The target is a HIT domain-containing protein from Pseudomonas, possibly just one domain of it. Its site is a largely hydrophobic patch where strands and a loop lie beside a helix, and the binder is a nanobody. Structures and changes in binding are all computed here, and none has been measured.

Target sequence: MFALDSRLQQDTLPVGDFPLCRLVLMNDAQYPWFILVPRRDEISELFQLDTDDQQQLWQETTALAEMLKDTFGADKMNVATLGNMVSQLHMHVIVRRCGFHADSDTHSTHIRTV

Starting nanobody: QVQLQESGGGLVMTGGSLRLSCAVSGRISSKYVIAWFRQAPGKEREFVSGMLLELGLTYSADSVKDRFTISRDKTKNTVYLQMNSLKPEDTAVYYCAAGRSLLALIQPSEKYYDYWGQGTQVTVSS

The predicted pose of the binder on its target:
Amino acid sequence: MFALDSRLQQDTLPVGDFPLCRLVLMNDAQYPWFILVPRRDEISELFQLDTDDQQQLWQETTALAEMLKDTFGADKMNVATLGNMVSQLHMHVIVRRCGFHADSDTHSTHIRTV
Amino acid sequence: QVQLQESGGGLVMTGGSLRLSCAVSGRISSKYVIAWFRQAPGKEREFVSGMLLELGLTYSADSVKDRFTISRDKTKNTVYLQMNSLKPEDTAVYYCAAGRSLLALIQPSEKYYDYWGQGTQVTVSS
Repeated sequence: MFALDSRLQQDTLPVGDFPLCRLVLMNDAQYPWFILVPRRDEISELFQLDTDDQQQLWQETTALAEMLKDTFGADKMNVATLGNMVSQLHMHVIVRRCGFHADSDTHSTHIRTV
Repeated sequence: QVQLQESGGGLVMTGGSLRLSCAVSGRISSKYVIAWFRQAPGKEREFVSGMLLELGLTYSADSVKDRFTISRDKTKNTVYLQMNSLKPEDTAVYYCAAGRSLLALIQPSEKYYDYWGQGTQVTVSS
């Protein structure tokens, strides 16, 4: 049966389930940092998902990214899958604030907490 | 303006099932969370289960997550709560509510919900 990797479970708060993925939120990140985990056993690589699941993962990822960009007013959404520490397949969806504008100081606490 | 109408409540024996319906009318954005809350006599109203319509993202309280399922019929603009393996502790007035924020699902609290139905009584007898 599907189980979330213990490191992900320890480091995140539950948010909910899409039709395919579990959505979790990283606990102590400087930016809103969401993770999608396809609820499939023994999957560590994108190519191990069948074609329908690959398409579903992408649909859930892009829909989430668009909503998060709107919700948080992000300059950029970073989307990646990285398996350095956790081999279970997971998609990072990270809200990025770009500090390129030259005007007044901004207090950073508001946008980095969810 | 959004209007919510619950139906499907009633009397059922312990172990039985009911399906509640929430018909949603008015101007509805796909960005709404539609959720069920319940209030037992003498208790505060509590979150049961919710769905962010745009994404189909769902979340249910731990006490019901193995027994209750939230779903949606897009063609009827209706959200359902399928309640299985009912217990006397599930006896309450069940309310459908609508809120505009992802926060309504992440930290479910009454304050994130702007529109409420009239409620439907569910009674589970032993």

Numbering runs sequentially along each chain, not by an antibody scheme. At the start, binder K31 in CDR1 and L52, E54 and L55 in CDR2 gather around the target's helical M67. Binder L57, T58 and Y59 follow the target stretch from V15 to F18, and I106 in CDR3 meets target V15.

All told, the G56S variant is predicted to bind the target more strongly. This CDR2 position only grazes target D17, F18 and P19 with either residue, so contacts do not explain the gain. Replacing a flexible glycine may steady the loop. S56 is carried forward.

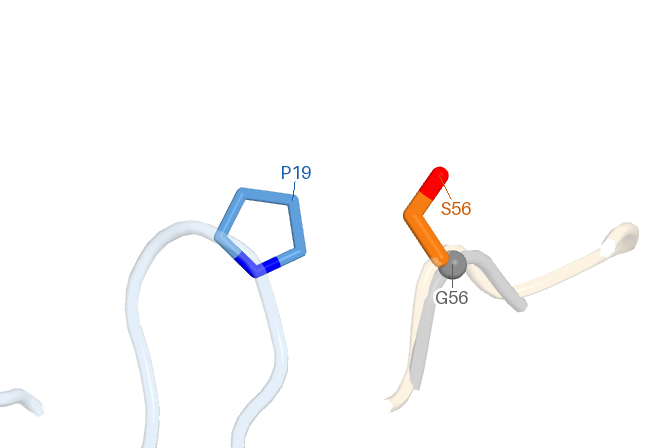
G56S near target P19, with the old side chain gray, the new one orange and target residues blue. These views use one predicted model apiece and draw its polar contacts as dashes; a bond that most other predictions lack is treated as absent in the text.

Q107R renders the binder neither more nor less potent in the prediction. Neither glutamine nor arginine keeps a lasting hold on the target from this CDR3 position, so the added charge apparently has no partner. Q107 stays.

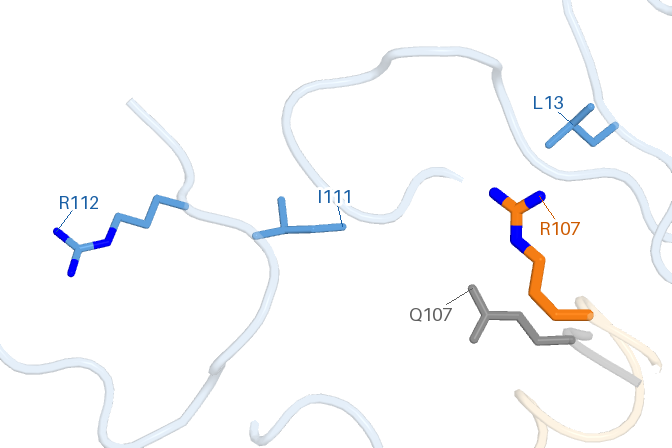
Q107R with target L13, I111 and R112.

I106K vs. the best design so far: predicted weaker. Isoleucine rests against target V15 and F34, while lysine leaves both for target L13. Binder T58 gains a hydrogen bond to the target's D17 backbone, but binder Y59 loses target P14 and V15, and binder E54 loses target M67. A charged side chain probably suits this nonpolar spot poorly.

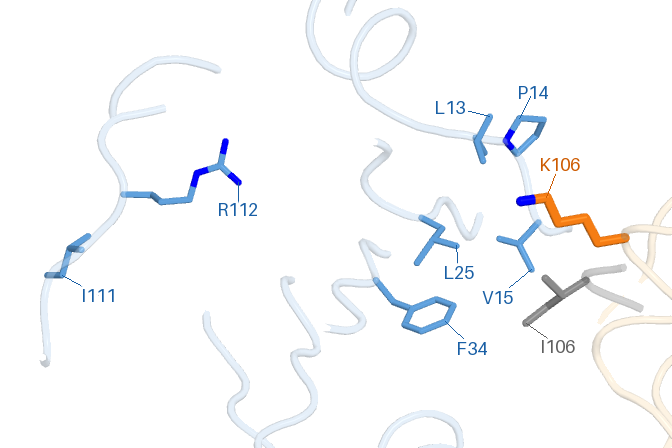
I106K with target L13, V15 and F34.

L57Y, compared with the best design so far, is predicted to reduce affinity. Leucine nestles among target G16, D17, F18 and L23. With tyrosine the nanobody adopts another pose, in which the ring meets target L25, Y31 and P32 and the residue hydrogen-bonds to the backbone of target A29 and Y31. The ring may not fit the original niche.

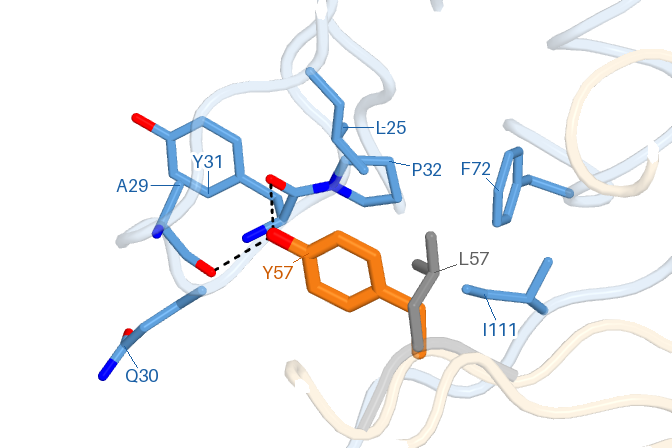
L57Y with target L25, A29, Y31 and P32, the old binder laid onto the new pose.

All told, the Q107E variant is expected to bind no differently. Glutamate, like glutamine, finds no regular partner on the target. Neither sign of charge seems to matter here, and Q107 remains.

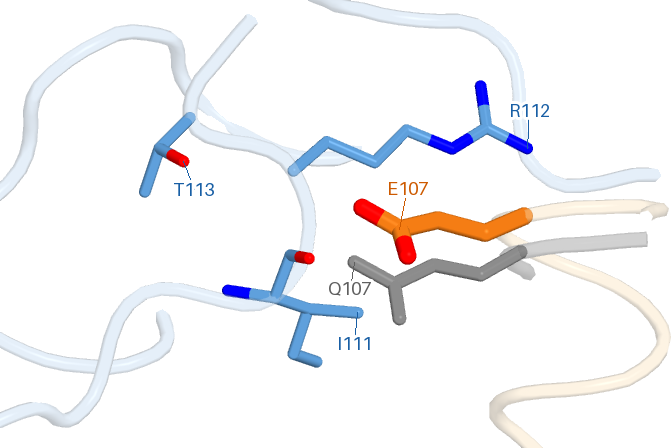
Q107E with target I111, R112 and T113.

S56D leaves the binder's computed potency about the same. Aspartate settles against target P19, which serine only brushes, with no evident benefit. Both would restrain the backbone more than glycine does, which may be what counts. S56 is kept.

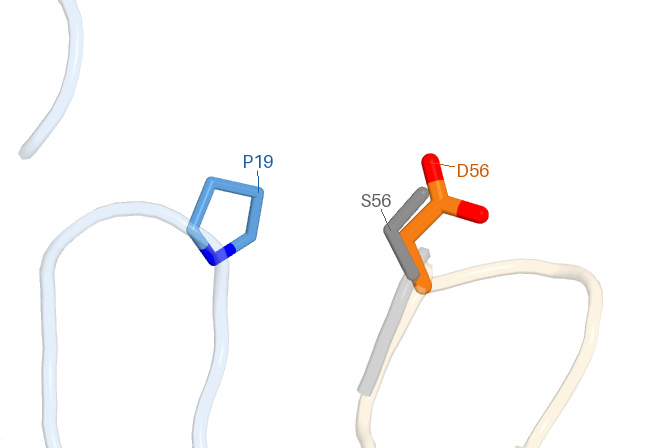
S56D beside target P19.

L57K vs. the best design so far: far weaker, as modelled. Leucine's fit against target G16 through F18 and L23 gives way to a complex that cannot be placed reliably. Burying a charge beside target F18 and L23 would plausibly be costly.

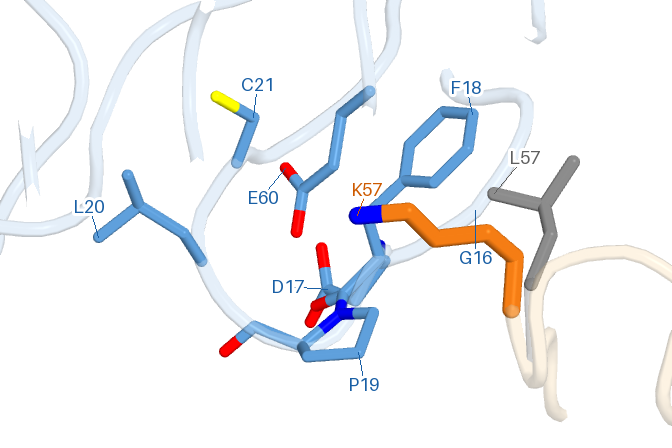
L57K with target G16, D17, F18 and E60, the variant laid onto the earlier design's pose.

L57G, compared with the best design so far, is predicted to reduce affinity sharply. Again no trustworthy arrangement emerges. Glycine removes the side chain that reaches target F18 and L23, which suggests that this niche needs filling as well as freedom from charge.

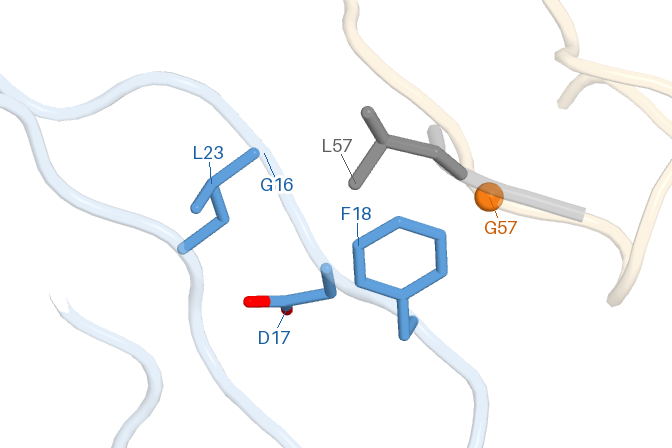
L57G with target G16, D17, F18 and L23.

All told, the L105W variant is predicted to bind more weakly. In CDR3, tryptophan presses on target V15 where leucine only skims it, and binder L102 gains target M67. However, binder Y59 loses target P14, V15 and G16. The bulky ring appears to win its contact at the tyrosine's expense.

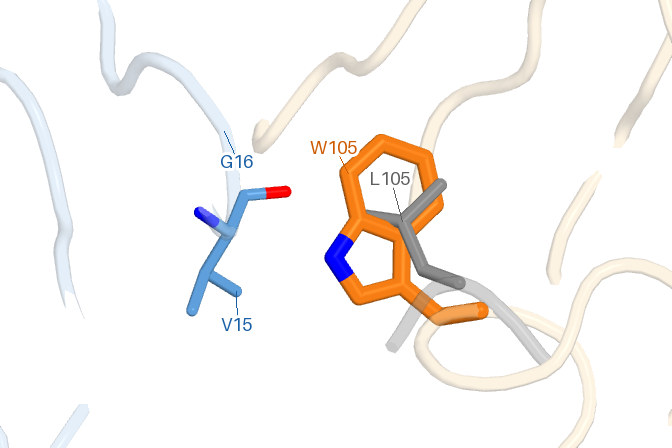
L105W with target V15 and G16.

L105I makes the binder neither more nor less potent by prediction. Isoleucine stays at the fringe of target V15, as leucine does. Binder L55 trades target M67 for E60, and binder Y59 loses only target P14. A residue of the same size seems to disturb little, and L105 stays.

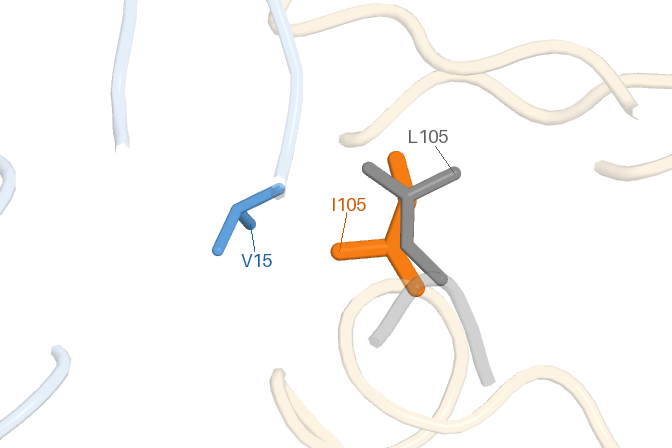
L105I beside target V15.

E54L vs. the best design so far: predicted stronger. Glutamate lies against target M67, and leucine covers both M67 and A63, a nonpolar stretch of helix that likely prefers an uncharged neighbour. Binder K31 also gains a salt bridge to target D70, which may contribute, while binder L55 shifts from target M67 to E60. L54 joins S56 in the best design so far.

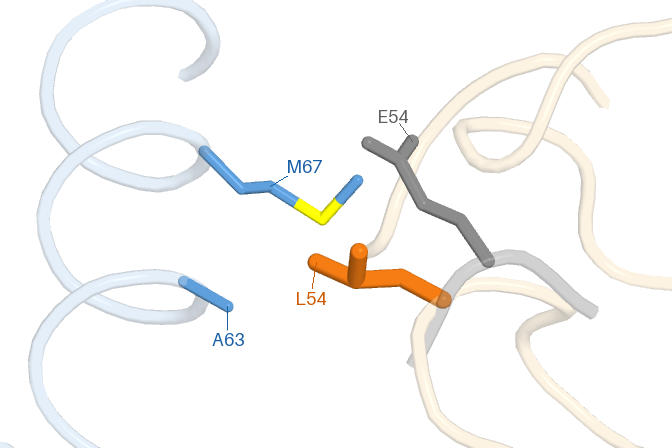
E54L with target A63 and M67.

T58P, compared with the best design so far, is expected to reduce affinity greatly. Threonine makes a backbone-to-backbone hydrogen bond with target D17, whereas the proline variant has no dependable docking position. Proline lacks an amide hydrogen and constrains the chain, and either feature could break that pairing.

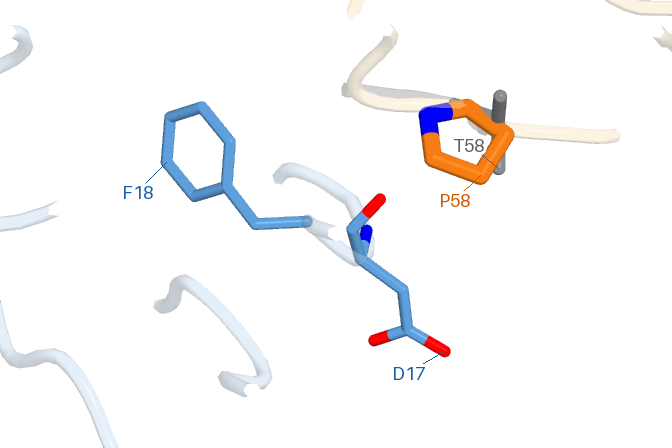
T58P with target D17 and F18, the variant laid onto the earlier design's pose.

All told, the L55Y variant is predicted to bind much more weakly. Leucine sits between target F18 and E60. Tyrosine keeps F18 but exchanges E60 for target Q59 and A63. A large, flat ring probably fits this junction of loop and helix less well than a branched aliphatic chain.

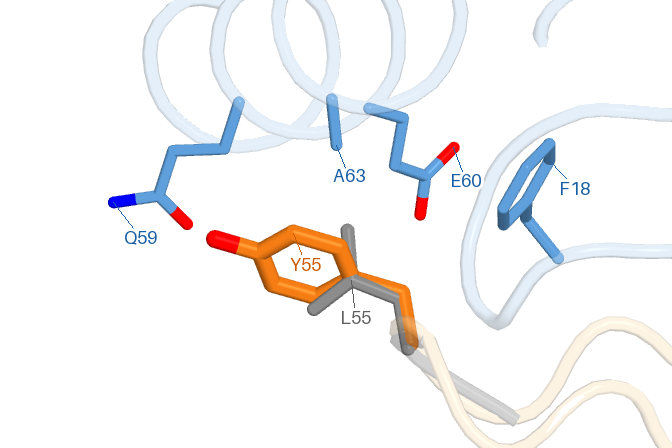
L55Y with target F18, Q59, E60 and A63.

S56D, now alongside L54, again renders the binder neither more nor less potent in the model. This time aspartate, like serine, stays at the margin of target D17, F18 and P19. The position appears to tolerate a charge without using it, and S56 is retained.

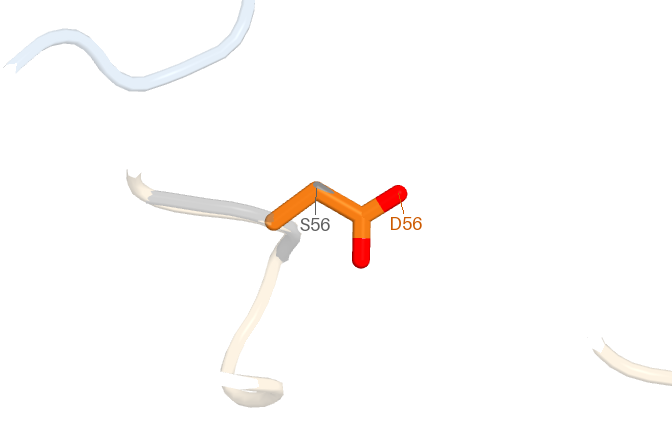
S56D, with no target residue close enough to be drawn.

L57W vs. the best design so far: computed to be far weaker. No credible complex replaces the one in which leucine meets target G16 through F18 and L23. Taken with tyrosine, lysine and glycine, this suggests that the niche selects for size and shape as well as hydrophobicity.

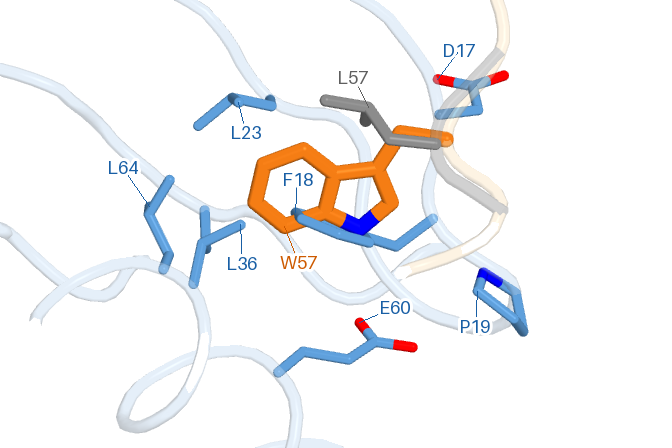
L57W with target F18, L23, L36 and L64, the variant laid onto the earlier design's pose.

L55H, compared with the best design so far, is predicted to reduce affinity. Like tyrosine, histidine retains target F18, gains A63 and gives up E60. Its smaller penalty is consistent with a smaller ring being less of a misfit.

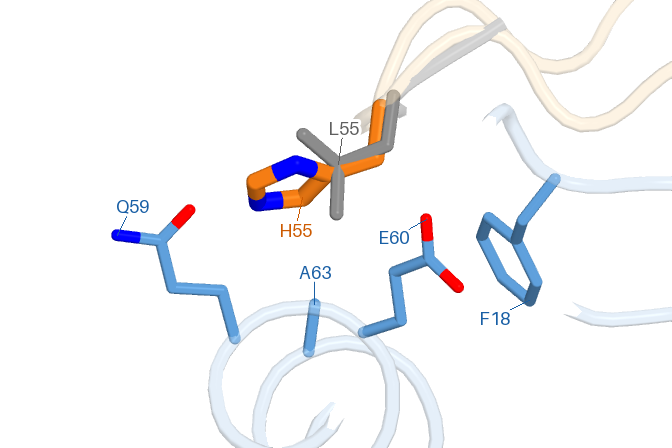
L55H with target F18, Q59, E60 and A63.

All told, the L52H variant is modelled as binding no differently. Histidine leans on target M67 just as leucine does in this part of CDR2. Binder L54 loses target A63 and M67, and binder L55 moves from target E60 to M67, while binder S56 and L103 pick up target P19 and T71 respectively. These shifts seem to cancel, and L52 stays.

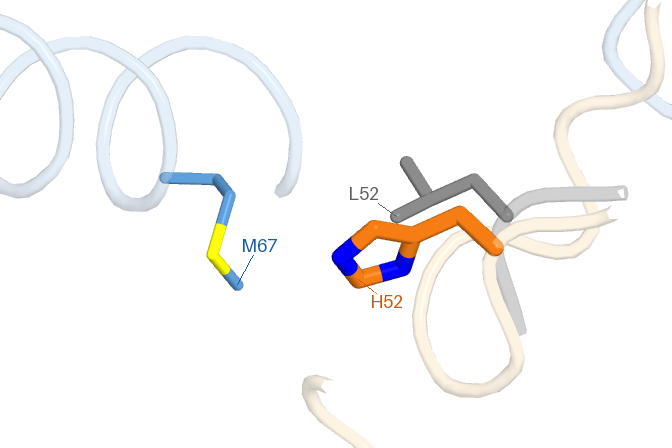
L52H beside target M67.

Q107L leaves the binder's predicted potency essentially unchanged. Glutamine now brushes target I111 and R112, and leucine makes no consistent contact. A nonpolar side chain does no more here than either charge, so Q107 is kept.

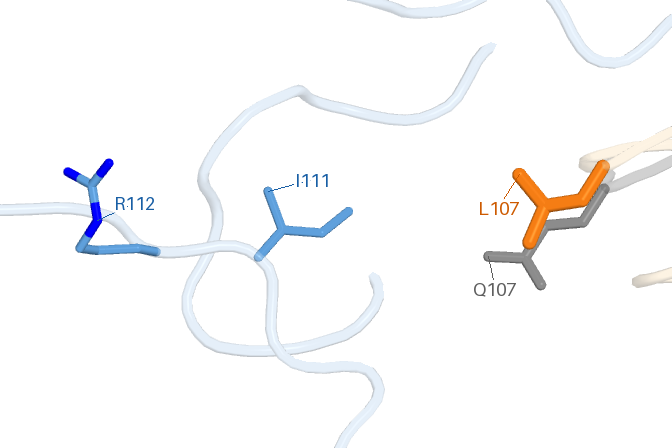
Q107L with target I111 and R112.

L102I vs. the best design so far: predicted stronger. This CDR3 leucine makes only glancing contact with target M67 and L68, whereas isoleucine sits firmly against target V15 and M67. Branching closer to the backbone may put the same nonpolar bulk where it can bridge strand and helix. I102 is carried forward.

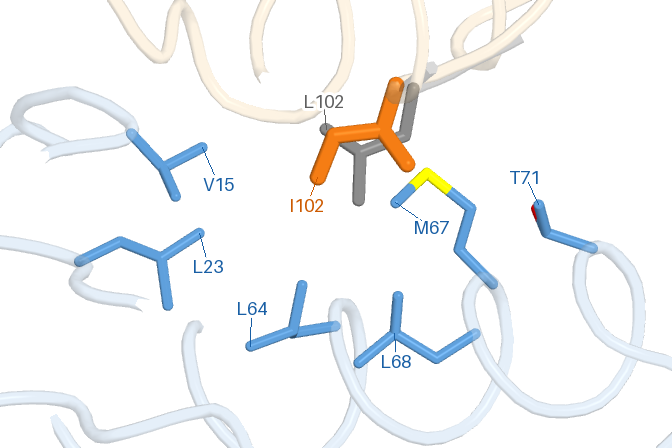
L102I with target V15, M67 and L68.

The best design overall combines G56S, E54L and L102I. It is predicted to bind far more strongly than the starting nanobody, and its interface is modelled with confidence.

Final nanobody: QVQLQESGGGLVMTGGSLRLSCAVSGRISSKYVIAWFRQAPGKEREFVSGMLLLLSLTYSADSVKDRFTISRDKTKNTVYLQMNSLKPEDTAVYYCAAGRSILALIQPSEKYYDYWGQGTQVTVSS

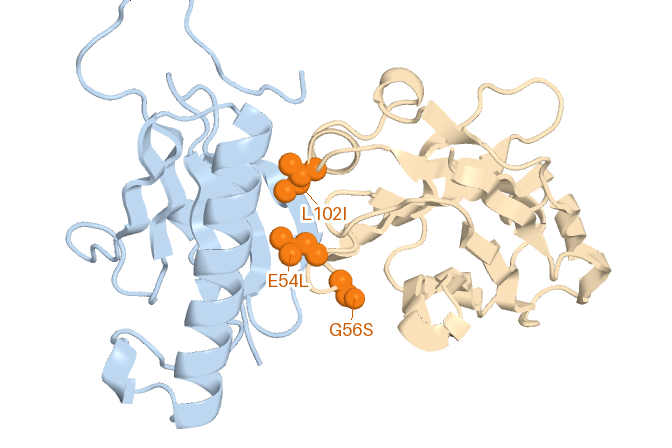
The whole final complex, with the target pale blue, the binder pale orange and side chains that differ from the start as orange spheres.

For this target, the predictions favor medium-sized aliphatic side chains around a backbone pairing with target D17. In CDR2, that means leucine at binder 57 against target F18 and L23, leucine at 55 between target F18 and E60, and leucine at 54 over target A63 and M67. Binder 58 needs a residue able to keep the backbone hydrogen bond. In CDR3, they favor isoleucine at 102, spanning target V15 and M67, and at 106, against target V15 and F34. Binder Y59 along target P14 through G16 and binder L103 against target F72 complete the interface, though neither is tested by substitution.

There is more latitude elsewhere in the binder: serine or aspartate rather than glycine at 56, leucine or histidine at 52, leucine or isoleucine at 105, and charged or neutral residues at 107. The predictions argue against rings at 55 and 57, glycine at 57, lysine at 57 or 106, proline at 58, and bulk at 105 that draws binder Y59 off the target strand.